# Designing a minibinder for a Veillonella DUF4367 protein

The starting design is a 67-residue minibinder with three helices, set against a DUF4367 domain-containing protein from Veillonella.

Target sequence: MDIIRVELEEKYIADAEPREECIAFSVYIKSGDFSGRGTFVYTVNEFRELISQLKLIYITLDGEVRIAYDDSDDYVHIICNSYGHIKVEAQLGGSWRDNWVKLLLNTDQTVLNDVIQQCNSILKK

Starting design: VSREDFSPFTLENYIRAKLALRDAQRAGAPEAEVRELFRIKHDHYLALRRQPGALDIEYAKREVRAR

The predicted pose of the binder on its target:
């Protein structure tokens, strides 16, 4: 069973000016016998934009979004085609660990909805 | 872990913070220490990306791999 889980690691205020609230979160992906976990950090505004982009893909059944930031080699690239099929390409565990995994999932809107709800829950915490 | 050990926000101190984070993770350091090192590293990232020409991500990655 293929799984995408988004989990809050920490909320904190960055020490660099301007001081912005940041959300550190992880994405866990399992596809068959392969799994990985990557850590990402967004400002709260960037995280709100991510949620908006995910919701737009869910509503329109078109588009793509990339969870990434330059400080990491990790990414999660979510692509929706015109049939509502969702492709997820990810690299998880890079940058700060000795091992990493590259994963591909072909999935559907139920997983995308789960991701959206998990992100909304993180924002409210 | 002391934030003063990584002051000021420079490319070299950003690299040092990345190395400290890597080493702490490899050593199985307490979760609180890993979180603080991650914050320190990310503060450097944010500070440097706001200054034209200050941040060289690919250079920093190569230095971390080499050290």
């Amino acid at each position: 069973m293929d799984i995408i889980r988004v989990e809050l690691e920490e909320k904190y205020i960055a020490d660099a000016e301007p001081r912005e609230e940041c959300i550190a979160f992880s994405v866990y992906i399992k596809s068959g016998d392969f799994s990985g976990r990557g850590t990402f950090v967004y400002t709260v505004n960037e995280f709100r934009e991510l949620i908006s982009q995910l919701k737009l893909i869910y509503i329109t059944l078109d588009g793509e979004v990339r969870i990434a930031y330059d400080d990491s080699d990790d990414y999660v690239h979510i692509i929706c085609n015109s049939y509502g099929h969702i492709k997820v390409e990810a690299q998880l565990g890079g940058s700060w660990r000795d091992n990493w995994v590259k994963l591909l999932l072909n999935t559907d809107q139920t997983v995308l909805n789960d991701v959206i709800q998990q992100c909304n829950s993180i924002l409210k915490k | 872990v002391s934030r003063e050990d990584f002051s000021p926000f420079t490319l070299e101190n950003y690299i040092r913070a990345k190395l400290a984070l890597r080493d702490a993770q490899r050593a199985g350091a307490p979760e609180a220490e890993v979180r603080e090192l991650f914050r320190i590293k990310h503060d450097h990232y944010l500070a440097l990306r706001r200054q034209p020409g200050a941040l060289d991500i690919e250079y920093a990655k190569r230095e971390v791999r080499a050290r």

All structures and effects described here come from computational prediction, not measurement.

The binder's second helix lies across the target's strands, with F38 and H42 resting on target V41. Acidic target residues surround this patch and form salt bridges with the binder: target E10 with R35 and R39, target E20 with R50, and target E46 with R49. The first and third helices reach a target loop carrying D70, D71 and D73.

1. The first trial makes the changes F9->Y, Q25->R and K61->R, which together push predicted binding upward. In helix 3, R61 keeps the salt bridge to target D73 and adds a hydrogen bond to the backbone of target S72, plausibly because arginine offers more donors than lysine. Loop residue Y9 rests on target A16 as F9 did, while R25 in helix 1 only grazes target W96, where Q25 packed. No single change can take the credit, and all three enter the working design.

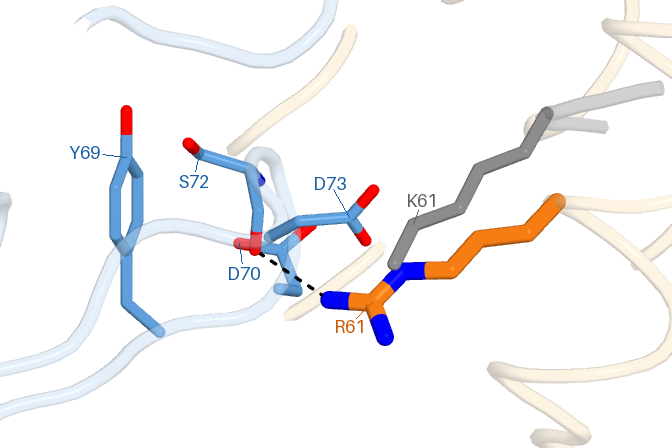
K61->R beside target D70, S72 and D73, with the old side chain gray, the new one orange and target residues blue. Dashes in these pictures mark polar contacts in a single prediction; the text follows the consensus of the predictions, so the two can differ.

2. After S7->E, L11->Q and A47->T, the modelled interface is plausibly about as stable as before. Binder positions 7 and 11 make no lasting contact in either form. In helix 2, A47 only brushes target A16, whereas T47 hydrogen-bonds to the backbone of target E17. Losses elsewhere, including the bridge from R35 to target E10, may offset that gain. The changes are not kept.

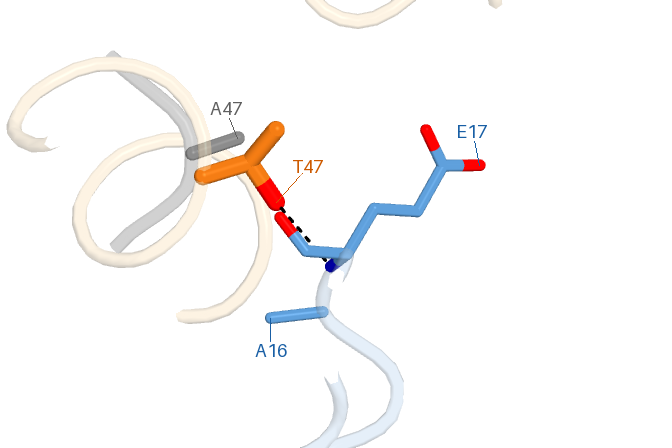
A47->T beside target A16 and E17.

3. For the variant with R3->S and A47->I, predicted binding is far worse. Beforehand, loop residue R3 only skims target D15, and A47 target A16. The variant cannot be placed reliably on the target, and these faint contacts do not explain so large a loss. The working design stands.

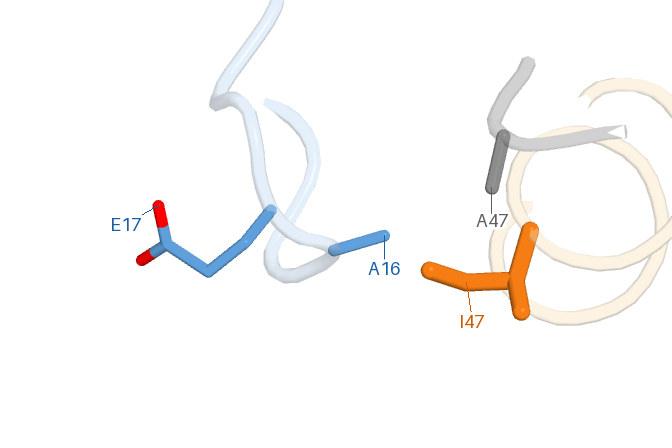
A47->I near target A16 and E17.

4. Pairing H42->T with A47->T is predicted to stabilize the complex. In helix 2, the smaller T42 preserves histidine's packing against target V41. T47 again bonds to the backbone of target E17, and Y9 shifts from target A16 onto E17 while bonding to the backbone of target D15. Since A47->T brought no net gain in trial 2, H42->T may be what matters, although neither is tested alone. Both are carried forward.

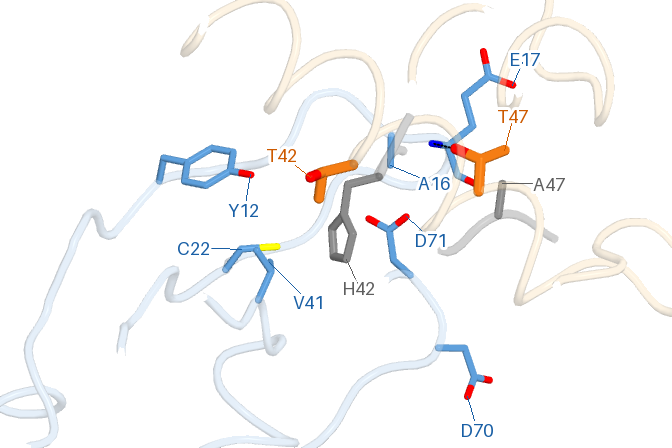
H42->T and A47->T with target Y12, A16, E17 and V41.

5. Relative to the working design, the variant with Y9->F, Y45->E and R61->K is expected to bind far worse. Y45 in helix 2 lies against target Y69, D70 and D71 and bonds to the D70 backbone. E45 retains only the packing on D70 and brings negative charge to an acidic loop. F9 loses the bond to target D15, and K61 the bridge to target D73, so all three may contribute. None is kept.

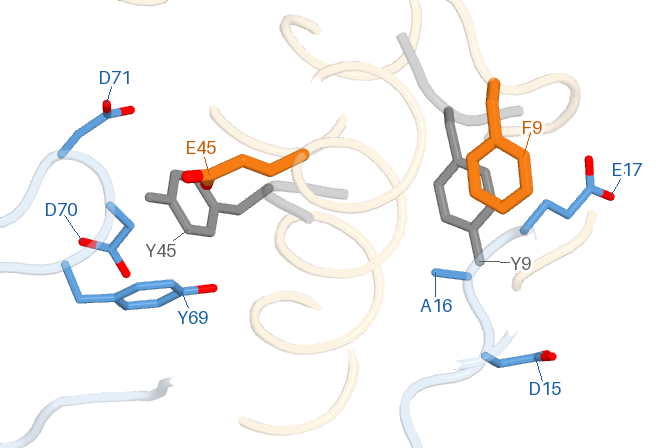
Y45->E and Y9->F with target D15 to E17 and Y69 to D71.

6. In this model, Y14->N with T47->L appears to leave the binder much worse at binding. Y14 in helix 1 packs against and hydrogen-bonds to target D71, but the shorter asparagine finds no lasting partner. L47 touches target A16 yet has no hydroxyl for the backbone of target E17. Losing these polar links probably matters, and the pair is dropped.

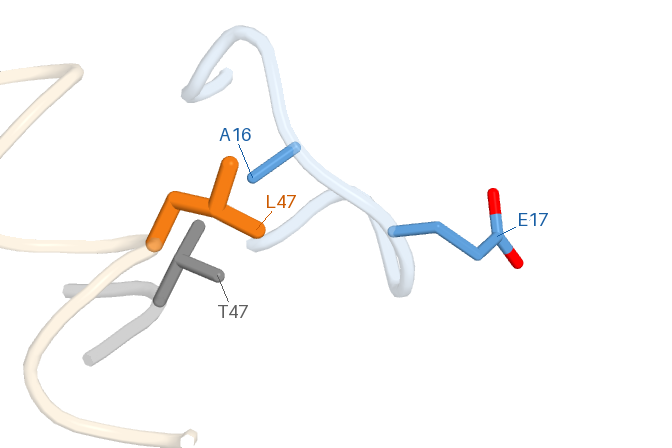
T47->L next to target A16 and E17.

7. Together, R3->Y, R25->Q and R61->Q push predicted binding sharply downward. Y3 loses a marginal contact with target D15. Q25 still lies on target W96 and removes a positive charge near target R97, which looks harmless. The likelier cost is at binder position 61, where neutral glutamine gives up the salt bridge to target D73. The working design retains all three arginines.

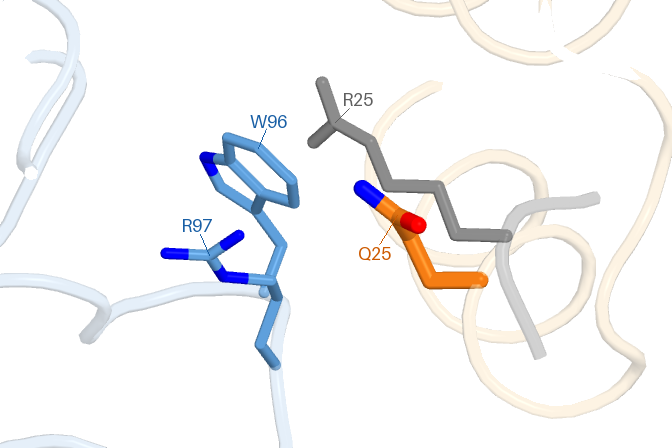
R25->Q beside target W96 and R97.

8. The computed interface after Y9->F and T47->A is plausibly less stable. Each reversal removes a hydroxyl and its hydrogen bond to the target backbone, at D15 for Y9 and at E17 for T47. F9 still packs against target D15 and A16, which suggests that covering this loop is worth less than bonding to it. Y9 and T47 stay.

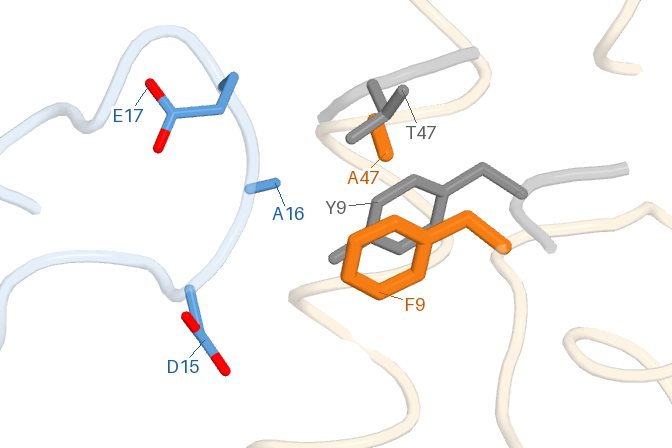
Y9->F and T47->A along target D15, A16 and E17.

9. For the T42->S and R50->K variant, the interface is predicted to bind worse. Serine lacks threonine's methyl group and makes only glancing contact with target V41. K50 in helix 2 preserves both the packing on target P18 and the bridge to target E20, and adds a bond to the P18 backbone. Lost packing at binder position 42 is thus the more evident explanation, though it is not isolated. Neither change is adopted.

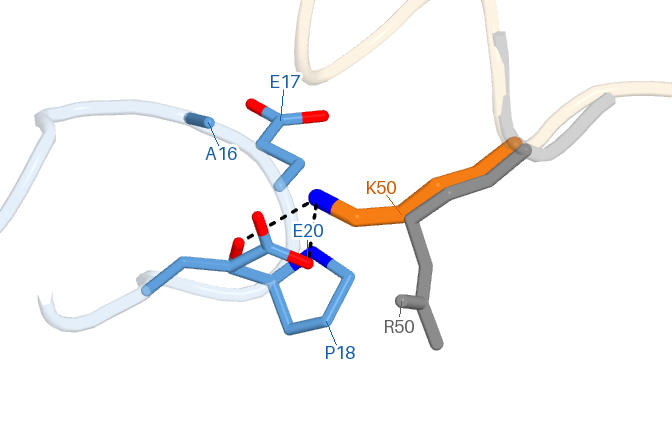
R50->K with target A16, E17, P18 and E20.

10. The predicted outcome of Y14->E with R61->Y is a greatly destabilized complex. No dependable bound arrangement emerges, so only the old contacts can guide interpretation. Glutamate would put negative charge where Y14 bonds to target D71, and tyrosine cannot replace the salt bridge from R61 to target D73. Both changes are discarded.

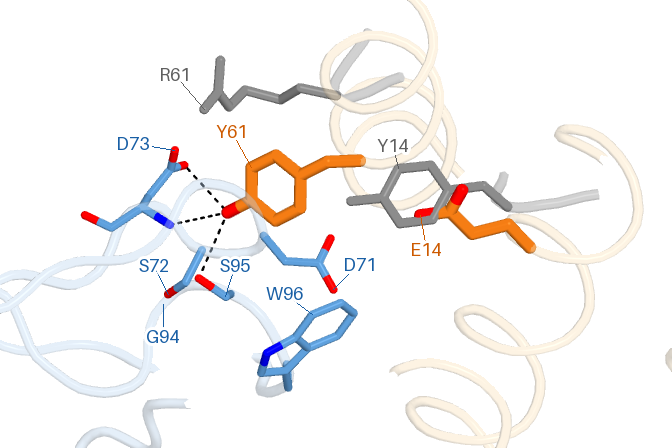
R61->Y and Y14->E with target D71, D73 and W96.

11. Compared with the working design, the variant carrying R39->E, Y45->L and R49->L is predicted to bind far worse. Its position on the target is uncertain. In helix 2, the changes reverse the charge facing target E10, remove the charge facing target E46, and take away the ring lying on target Y69 to D71. Poorer charge matching is a reasonable inference, and the working design is unchanged.

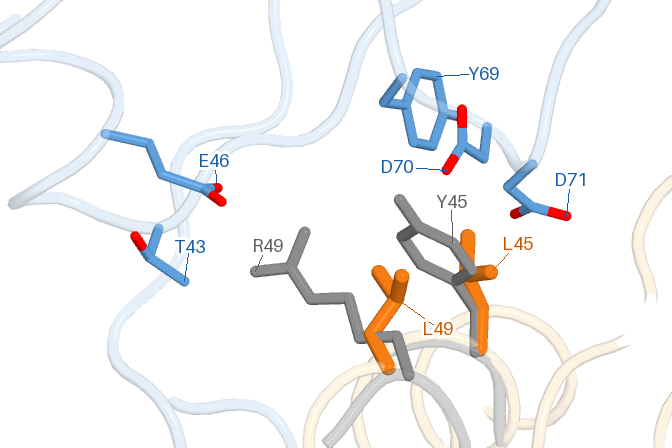
Y45->L and R49->L, laid onto the earlier design's pose, with target E46 and Y69 to D71.

12. In the model, Y9->W and R49->Y appear to leave a far weaker binder. W9 keeps the backbone bond to target D15 and packs against target A16 and E17. Y49 replaces the salt bridge to target E46 with a hydrogen bond, and binder L46 loses contact with target E20. The missing charge pair may be responsible, but a cost from tryptophan's bulk cannot be excluded. Neither is retained.

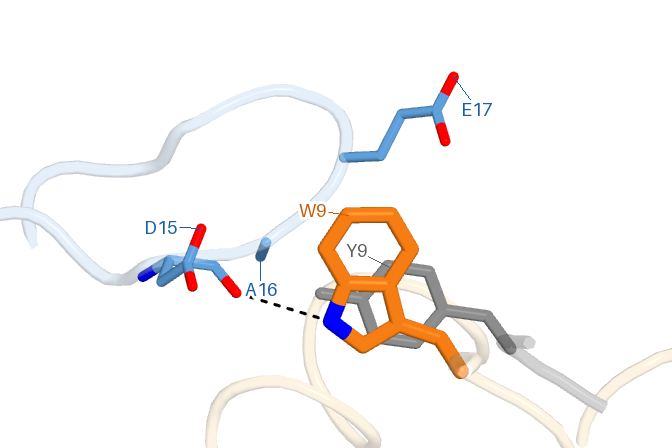
Y9->W against target D15, A16 and E17.

13. Combining Y45->L with L46->F drives computed binding steeply downward. L45 still touches target Y69 and D71 but loses both the packing and the backbone bond at target D70. Its helix 2 neighbor L46 rests on target A16 and E20, whereas F46 spreads over target A14, E20, C22, V41 and T43. The wider contact either fails to repay the loss of tyrosine or itself crowds the site. The pair is set aside.

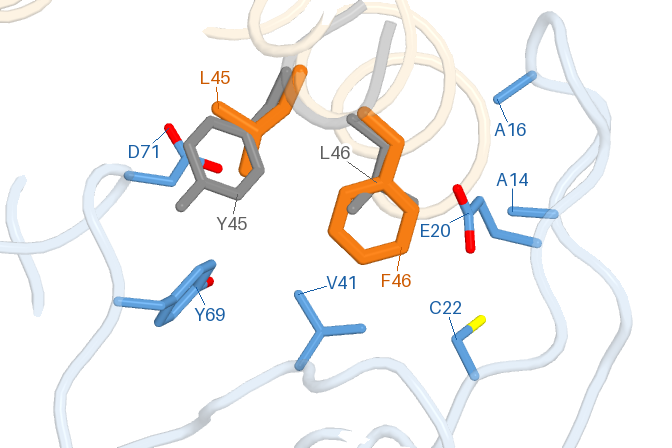
L46->F and Y45->L among target A14, E20, C22, V41, Y69 and D71.

14. After R26->V, R39->A and L46->M, the modelled interface is plausibly much less stable. V26 in helix 1 loses the bridge to target D98, and A39 loses both the bridge to target E10 and the packing on target Y12. M46 moves onto target A14, C22 and V41, but this nonpolar contact apparently cannot make up for the arginines. The changes go no further.

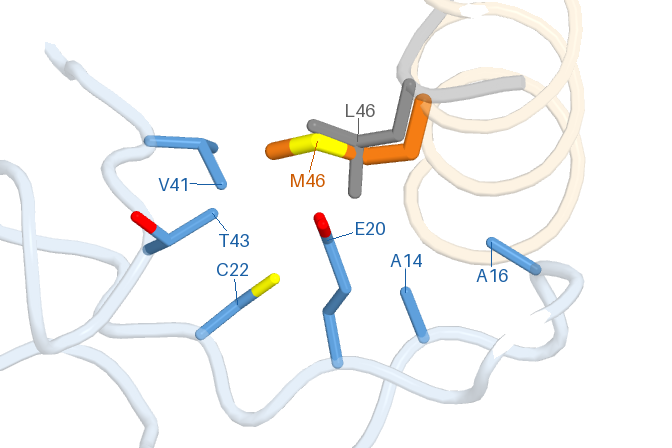
L46->M among target A14, A16, E20, C22 and V41.

15. For the variant with K41->V, L46->Y and I57->M, expected binding is much poorer. Valine in helix 2 scarcely reaches target D71, with which K41 forms a salt bridge. Y46 gains a bond to the backbone of target V41, and M57 in helix 3 sits on target D70 as isoleucine did. The lost bridge is a likely cause, perhaps along with the larger side chain at binder position 46. The working design remains as it is.

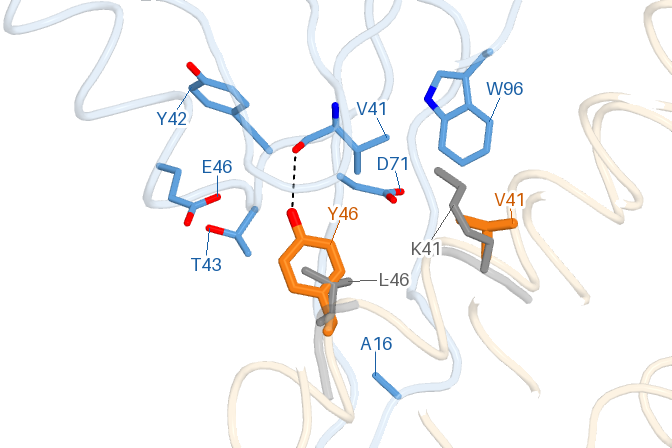
L46->Y and K41->V with target V41, T43, D71 and W96.

16. The computed effect of E36->A with D43->A is to stabilize the complex. In helix 2, D43 bonds to the backbone of target D15 but also holds its negative charge near that residue's own. A43 gives up both and packs against target A16, while binder R35 regains its bridge to target E10. Binder position 36 has no lasting contact either way. Reduced repulsion from the acidic target could account for a benefit from either change, and both join the working design.

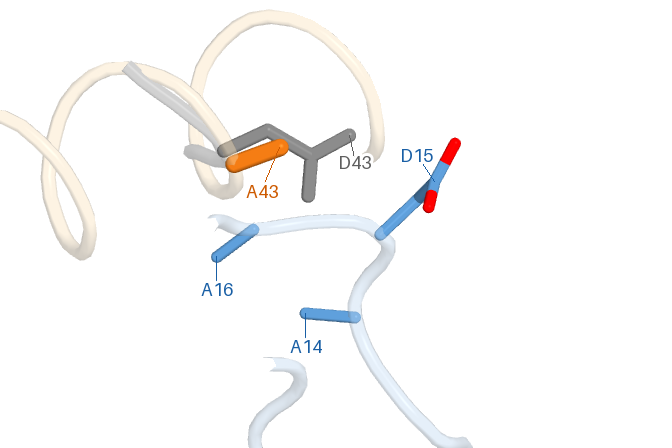
D43->A beside target A14, D15 and A16.

17. Relative to this working design, the variant with Y9->K, R35->Q and R39->N is predicted to bind far worse. It has no reliable placement from which to read new contacts. The changes remove both helix 2 arginines that pair with target E10, as well as the tyrosine spanning target D15 and E17, and any of these losses could contribute. None is carried forward.

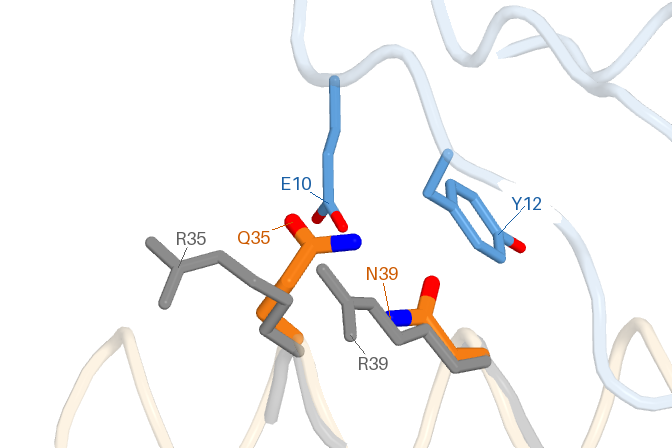
R39->N and R35->Q, laid onto the earlier design's pose, with target E10 and Y12.

The best design overall comes from trial 16 and is predicted to bind far better than the start. It carries F9->Y, Q25->R, E36->A, H42->T, D43->A, A47->T and K61->R.

Final design: VSREDFSPYTLENYIRAKLALRDARRAGAPEAEVRALFRIKTAHYLTLRRQPGALDIEYARREVRAR

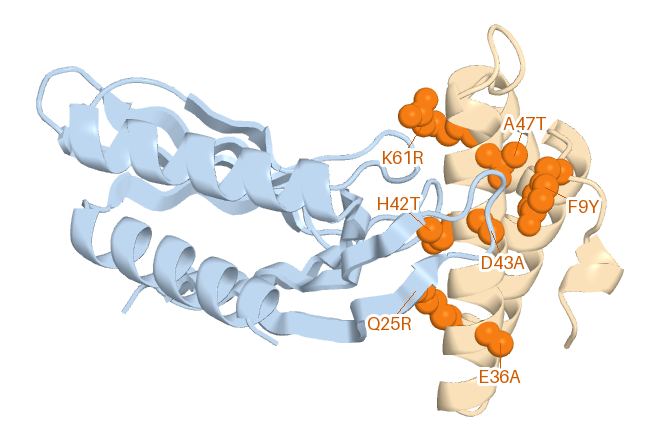
The final complex, with the target pale blue, the binder pale orange and side chains that differ from the start as orange spheres.

The predictions favor a binder that meets this target's acidic residues with long, positively charged side chains. Binder R35 and R39 pair with target E10, K18 and K41 with target D71, and R61 and R65 with target D73. Binder R3, R26, R49 and R50 pair with target D15, D98, E46 and E20, respectively.

Along the target's loops, the favored side chains carry hydroxyls: tyrosines at binder positions 9, 14 and 45 both pack and hydrogen-bond, and T47 bonds to the target backbone. Binder F38 and a compact T42 cover target V41, a small neutral A43 sits on target A16, and helix 3 packs against target W96.

The predictions argue against acidic side chains near target D15, D70 or D71, and against trading salt bridges for extra nonpolar contact. Larger replacements for binder L46, and leucine or isoleucine at binder position 47, appear only in variants predicted to bind far worse. Because every trial combines changes, these preferences are firmer as a pattern than at any single position.